Mutating a nanobody against UPF0237 protein ENW53_05135

The target is UPF0237 protein ENW53_05135, or possibly one domain of it: MSAKELAVITVMGRDRPGLVAGISRVLAENEVNIEDISQTILQDMFSMILMVDISSCKVSFEDLDEALQQEGRRLGVKILMQHKKIFDFMHRI

The starting binder is a nanobody of 115 residues: QVQLVESGGGLVQAGGSLRLSCAASGFTSPILVMYWYRQAPGKEREWVAAIDWDSGTTEYADSVKGRFTISRDNAKNTVYLQMNSLKPEDTAVYYCYVLARRSYWGQGTQVTVSA

The site on the target includes a helix bearing Val20, Ala21, Ser24, Arg25 and Ala28, and a neighboring strand running from Asn33 through Ile34, the acidic Glu35 and Asp36, and Ile37. The nanobody's CDR1 and framework face the helix, while its CDR3 lies along the strand. Numbering is sequential along each chain and follows no antibody scheme.

All structures are models, and the effect of each mutation is inferred from them rather than measured. Each trial mutates the reference, meaning the best design so far, and is compared with it.

Trial 1, Leu32→Ser + Tyr35→Ser + Tyr97→Trp, gives a far better predicted binder and becomes the reference. In CDR1, Leu32 only grazes the target, and serine does even less. Ser35 gives up the tyrosine's hydrogen bonds to target Ser24 and the Ala21 backbone. In CDR3, Trp97 keeps the contact with target Ala28 and also covers Ser24. Removing one ring may let the helix settle against another, but no single mutation can be credited.

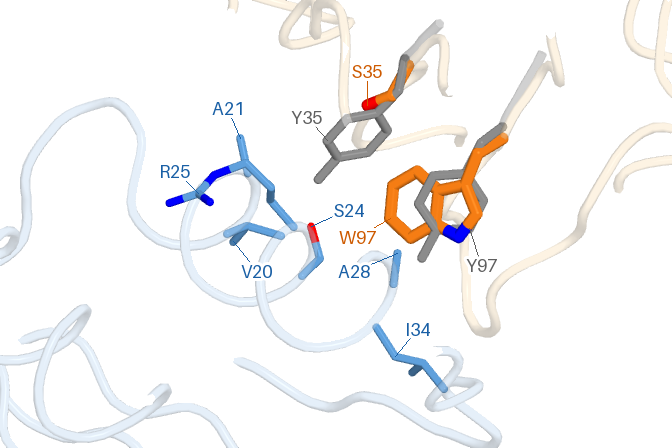
Tyr97→Trp and Tyr35→Ser near target Ala21, Ser24 and Ala28, with old side chains in gray, new ones in orange and target residues in blue. The close-ups each come from a single predicted structure, whose polar contacts are dashed; the text follows the consensus of the predictions, so the two can differ.

Trial 2, Ser103→Val, is predicted to bind far worse. Ser103 in CDR3 hydrogen bonds to the backbone of target Ile34 through both its own backbone and its hydroxyl. Valine merely rests against Ile34. Despite new contacts with target Val20 and Arg74, the binder loses Arg102's salt bridge to Glu35 and the packing of Trp97 and Trp105 on Ala28. The serine seems to hold CDR3 in register with the strand, and it stays.

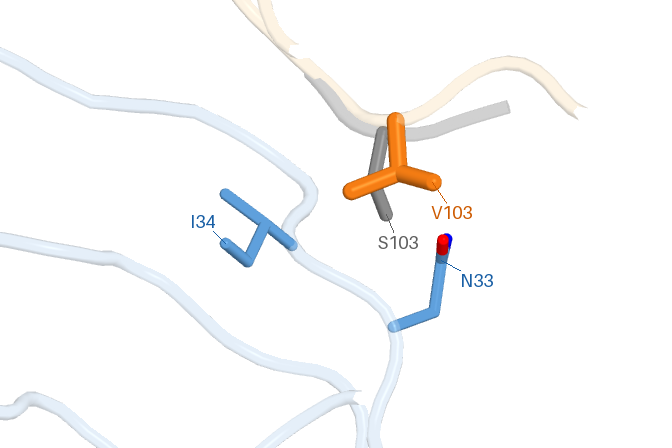
Ser103→Val beside target Asn33 and Ile34.

With Leu99→Arg + Arg102→Thr + Ser103→Thr in trial 3, predicted affinity decreases sharply. The variant has no reliable modelled placement, so its contacts are unknown. It puts a charge where Leu99 meets the hydrophobic target Ile34, removes the partner of target Glu35 and adds a branch at position 103. Any of these could unsettle CDR3, and none is kept.

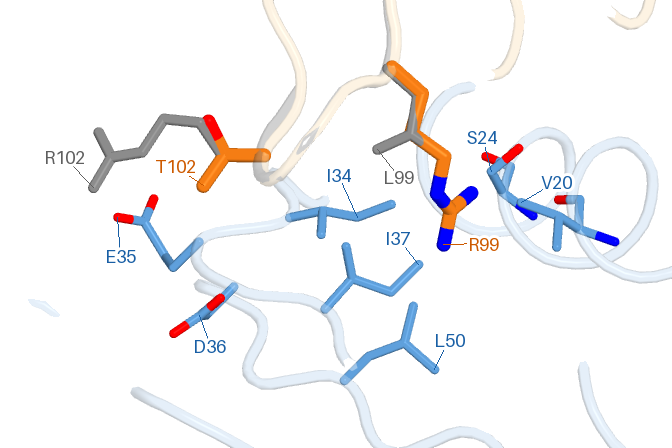
Leu99→Arg and Arg102→Thr near target Ile34 and Glu35, with the variant overlaid on the reference pose.

Trial 4, Arg101→Lys, leaves predicted affinity about the same. Lysine preserves this CDR3 residue's salt bridge to target Asp36 and its backbone pairing with Ile37. It packs less on Asp36 but adds a hydrogen bond to the Ile37 backbone. Either long, positive side chain appears to serve, and the reference keeps arginine.

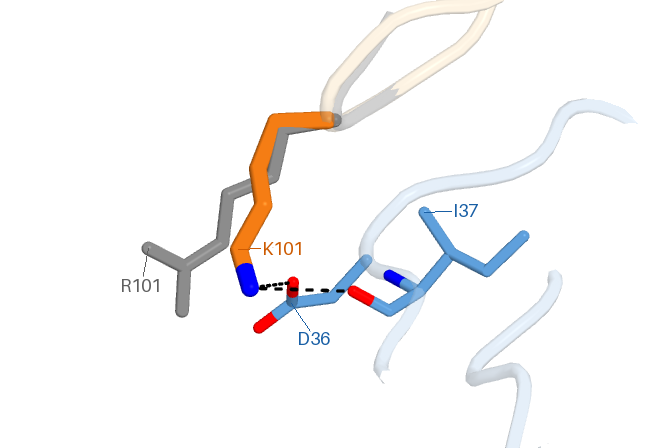
Arg101→Lys beside target Asp36 and Ile37.

In trial 5, Val33→Glu + Ser55→Thr + Trp97→Tyr is predicted to weaken binding and is set aside. Glu33 in CDR1 touches target Ala21 as valine does, but brings a charge to a nonpolar patch. Position 55 in CDR2 has no lasting contact either way, and Tyr97 only skims the helix. The binder gains polar contacts with target Arg25 and Glu29, yet loses Glu44's salt bridge to Lys58 and Leu99's packing on Ile34. The pose may have shifted, though the responsible mutation is unclear.

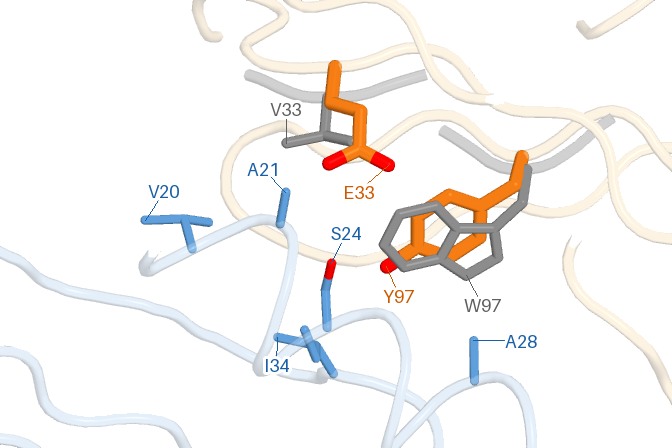
Trp97→Tyr and Val33→Glu near target Ala21, Ser24 and Ala28.

Trial 6, Glu59→Trp + Leu99→Met + Ser103→Phe, yields a much poorer predicted binder, with no dependable pose, and the reference stands. Glu59 in CDR2 has only a faint contact with target Arg74 to lose, while Leu99 and Ser103 both engage Ile34. Given trial 2, losing the serine hydroxyl is a plausible cause, though it is not isolated here.

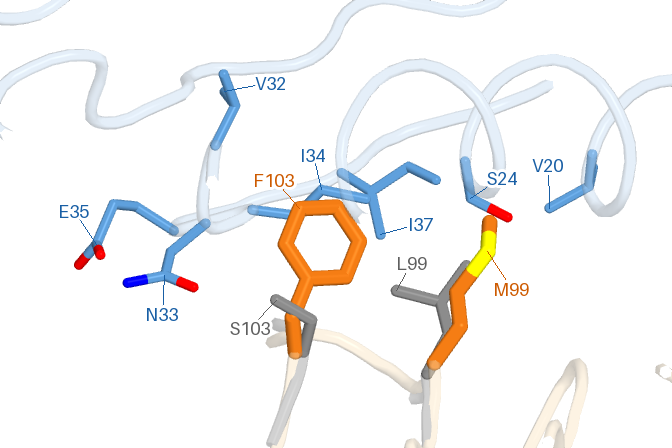
Ser103→Phe and Leu99→Met around target Ile34, with the variant superimposed on the reference pose.

For trial 7, Trp97→Phe + Leu99→Gly + Ser103→Leu, predicted affinity decreases greatly, and the mutations are dropped. Again the binder cannot be placed with confidence. A smaller ring is left to cover target Ser24 and Ala28, glycine offers Ile34 no side chain, and leucine lacks the serine's hydroxyl. Several supports for CDR3 probably fail together.

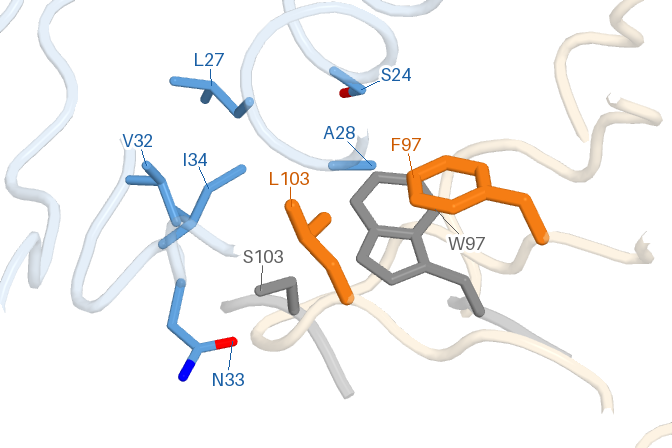
Ser103→Leu and Trp97→Phe near target Ser24, Ala28 and Ile34.

Trial 8, Ser32→Met + Thr57→Met + Leu99→Val, is predicted to strengthen binding, and all three mutations enter the reference. Where Ser32 only brushes target Val20, Met32 lies against Val20, Ile37 and Gln39. Met57 in CDR2 reaches the target's loop at Pro17 and Gly18, which threonine does not steadily touch. Val99 maintains the contact with Ile34. Binder Val33 also gains packing on Val20, and Glu59 pairs with Arg74. Flexible, nonpolar methionines plausibly enlarge the buried surface, although the gain belongs to the set.

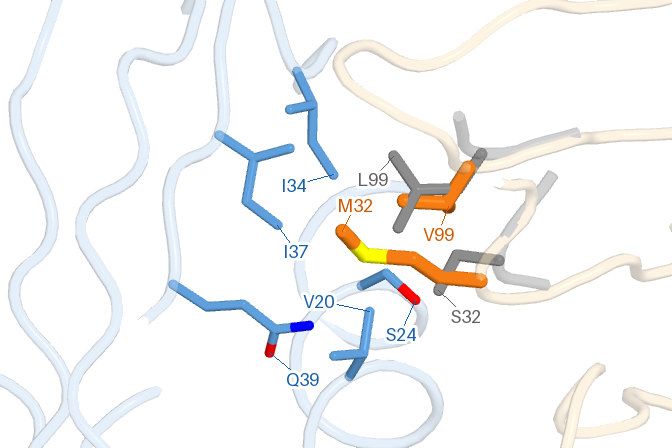
Leu99→Val and Ser32→Met near target Val20, Ile34, Ile37 and Gln39.

Arg102→Tyr, in trial 9, makes a poorer predicted binder. Tyrosine still lies against target Glu35 but cannot form a salt bridge with it. The mutation also takes a positive charge away from target Lys4, yet that relief apparently does not repay the lost pairing. Arginine remains.

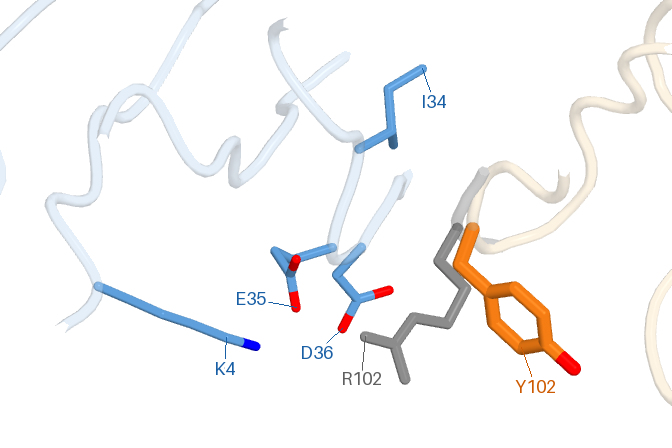
Arg102→Tyr near target Lys4, Glu35 and Asp36.

Trial 10, Val33→Ala + Ala100→Pro + Arg101→Leu, is predicted to bind much worse and is discarded. No trustworthy pose emerges, so only general chemistry offers reasons. Alanine has less surface for target Val20 and Ala21, and leucine cannot balance the charge of Asp36. Proline at position 100, where alanine hardly meets the target, may distort the adjacent backbone pairing with Ile37.

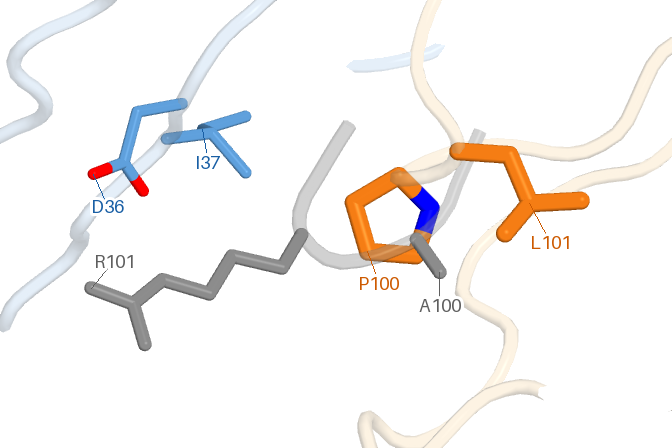
Arg101→Leu and Ala100→Pro beside target Asp36 and Ile37, with the variant laid over the reference pose.

In trial 11, Trp97→Tyr, predicted affinity increases, and the variant becomes the reference. Tyrosine covers target Ser24 and Ala28 just as tryptophan does, and binder Val99 now reaches Val20 too. The smaller ring may allow a closer fit. This restores the starting residue, which suggests that the gain in trial 1 need not have come from tryptophan. The same mutation is part of the poorer variant in trial 5, so its companions or the surrounding sequence probably matter there.

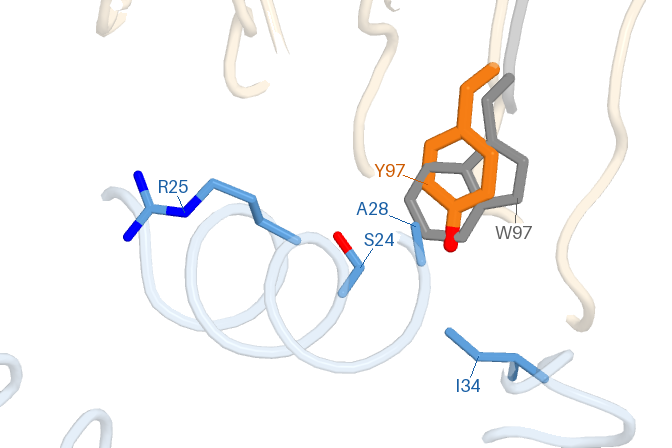
Trp97→Tyr near target Ser24, Arg25 and Ala28.

Trial 12, Ser103→Tyr, is predicted to weaken binding. Tyrosine retains the backbone pairing with target Ile34 and adds packing on Asn33, but the serine's side-chain hydrogen bond disappears. As with valine, binder Arg102 loses its salt bridge to Glu35 and Trp105 leaves Ala28. A hydroxyl at the far end of a ring seems no substitute for one near the backbone, so serine is retained.

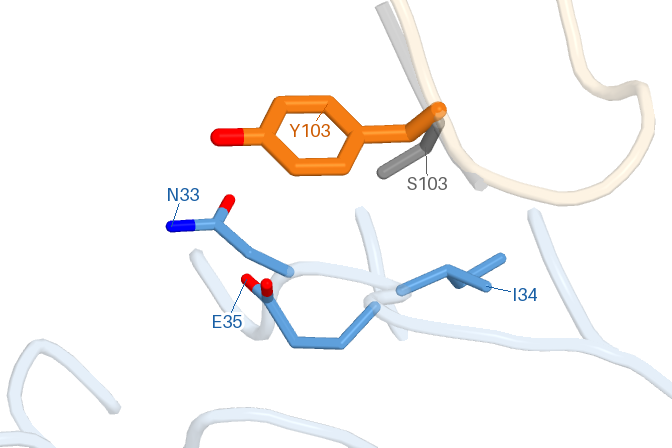
Ser103→Tyr beside target Asn33, Ile34 and Glu35.

Ser55→Asp + Tyr97→Phe + Arg102→Asn, in trial 13, produces a far poorer predicted binder and is not carried forward. Ser55 rests on target Pro17 in the current reference, whereas aspartate scarcely touches it. Phe97 holds Ala28 but not Ser24, and Asn102 exchanges the Glu35 salt bridge for a hydrogen bond to that residue's backbone. Binder Val99 also loses Val20. Losses across loop, helix and strand may add up.

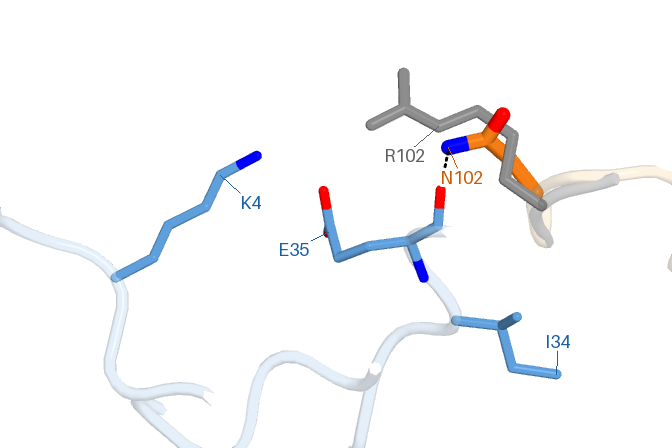
Arg102→Asn near target Lys4, Ile34 and Glu35.

Trial 14, Met57→Leu, has no clear effect on predicted affinity. Leucine keeps the contact with target Pro17 and gives up Gly18, suggesting that this edge of the site tolerates a shorter nonpolar side chain. The reference keeps methionine.

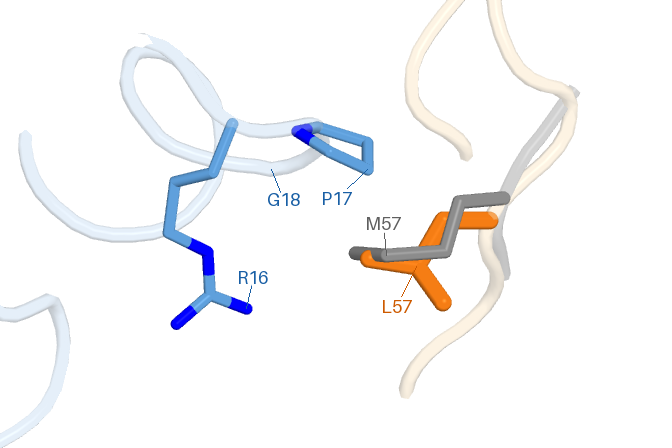
Met57→Leu beside target Pro17 and Gly18.

Trial 15, Asp52→Glu + Met57→Asn + Arg102→Gln, is predicted to bind about as well as the reference, which stays in place. In CDR2, Asp52 barely reaches target Gly18, but the longer glutamate packs on Pro17, Gly18 and Ala21 and hydrogen bonds to the backbone of Gly18 and Leu19. Exposed amides at the start of a helix generally welcome a carboxylate. Meanwhile Asn57 touches only Pro17, Gln102 trades the Glu35 salt bridge for a bond to its backbone, and Val99 loses Val20. Gains and losses may cancel, but Glu52 is not tested alone.

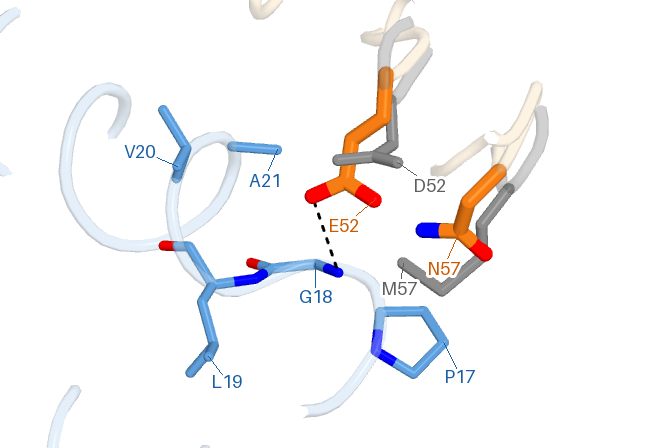
Asp52→Glu and Met57→Asn near target Pro17, Gly18, Leu19 and Ala21.

With Arg102→Trp in trial 16, predicted affinity decreases, so arginine stays. Tryptophan packs on target Glu35 and hydrogen bonds to its backbone, but the salt bridge is gone. As with tyrosine, a broad ring does not seem to make up for the missing charge.

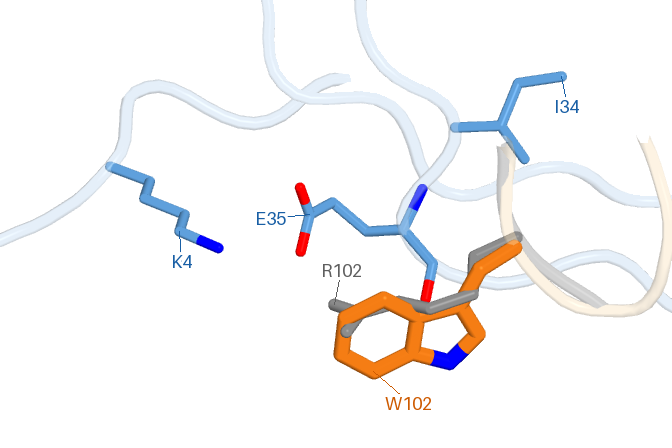
Arg102→Trp near target Lys4, Ile34 and Glu35.

The best design overall is the reference from trial 11, a far better predicted binder than the start, with a confidently modelled interface. Its net mutations are Leu32→Met + Tyr35→Ser + Thr57→Met + Leu99→Val.

Its sequence is: QVQLVESGGGLVQAGGSLRLSCAASGFTSPIMVMSWYRQAPGKEREWVAAIDWDSGMTEYADSVKGRFTISRDNAKNTVYLQMNSLKPEDTAVYYCYVVARRSYWGQGTQVTVSA

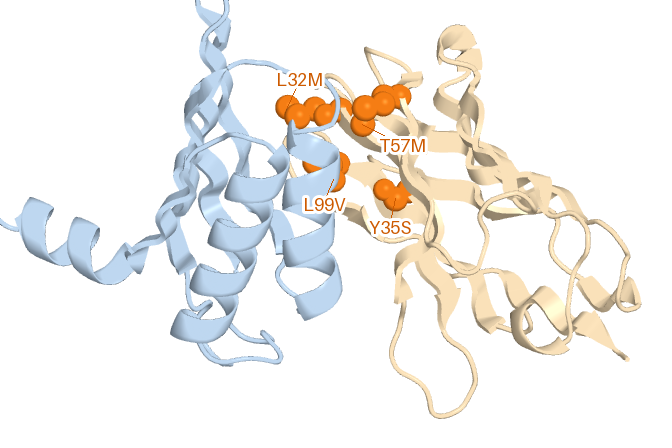
The final complex, with the target in pale blue, the binder in pale orange and side chains that differ from the start as orange spheres.

Against this target, the predictions favor a CDR3 that pairs its backbone with the strand at Ile34 and Ile37. They favor serine at binder position 103, where a short hydroxyl can reach the Ile34 backbone. The target's acidic pair is best met with positive charge: arginine or lysine at 101 for Asp36, and arginine at 102 for Glu35, despite the nearby Lys4.

On the helix, the predictions prefer Tyr97 to tryptophan over target Ser24 and Ala28, supported by framework Tyr37 and Trp105 on Ala28 and Trp47 on Arg25. Nonpolar binder residues Met32, Val33 and Val99 cover the patch formed by Val20, Ala21, Ile34 and Ile37. At the edges, methionine or leucine at 57 suits target Pro17, while Glu44 and Glu59 pair with Lys58 and Arg74. A small residue at 35 accompanies the improved designs, though its contribution is never isolated.

The clearest things to avoid, by these predictions, are replacing Ser103 with a larger side chain and putting an aromatic ring in place of Arg102. Charges at 33 or 99, glycine at 99 and proline at 100 also warrant caution, but each appears only alongside other mutations.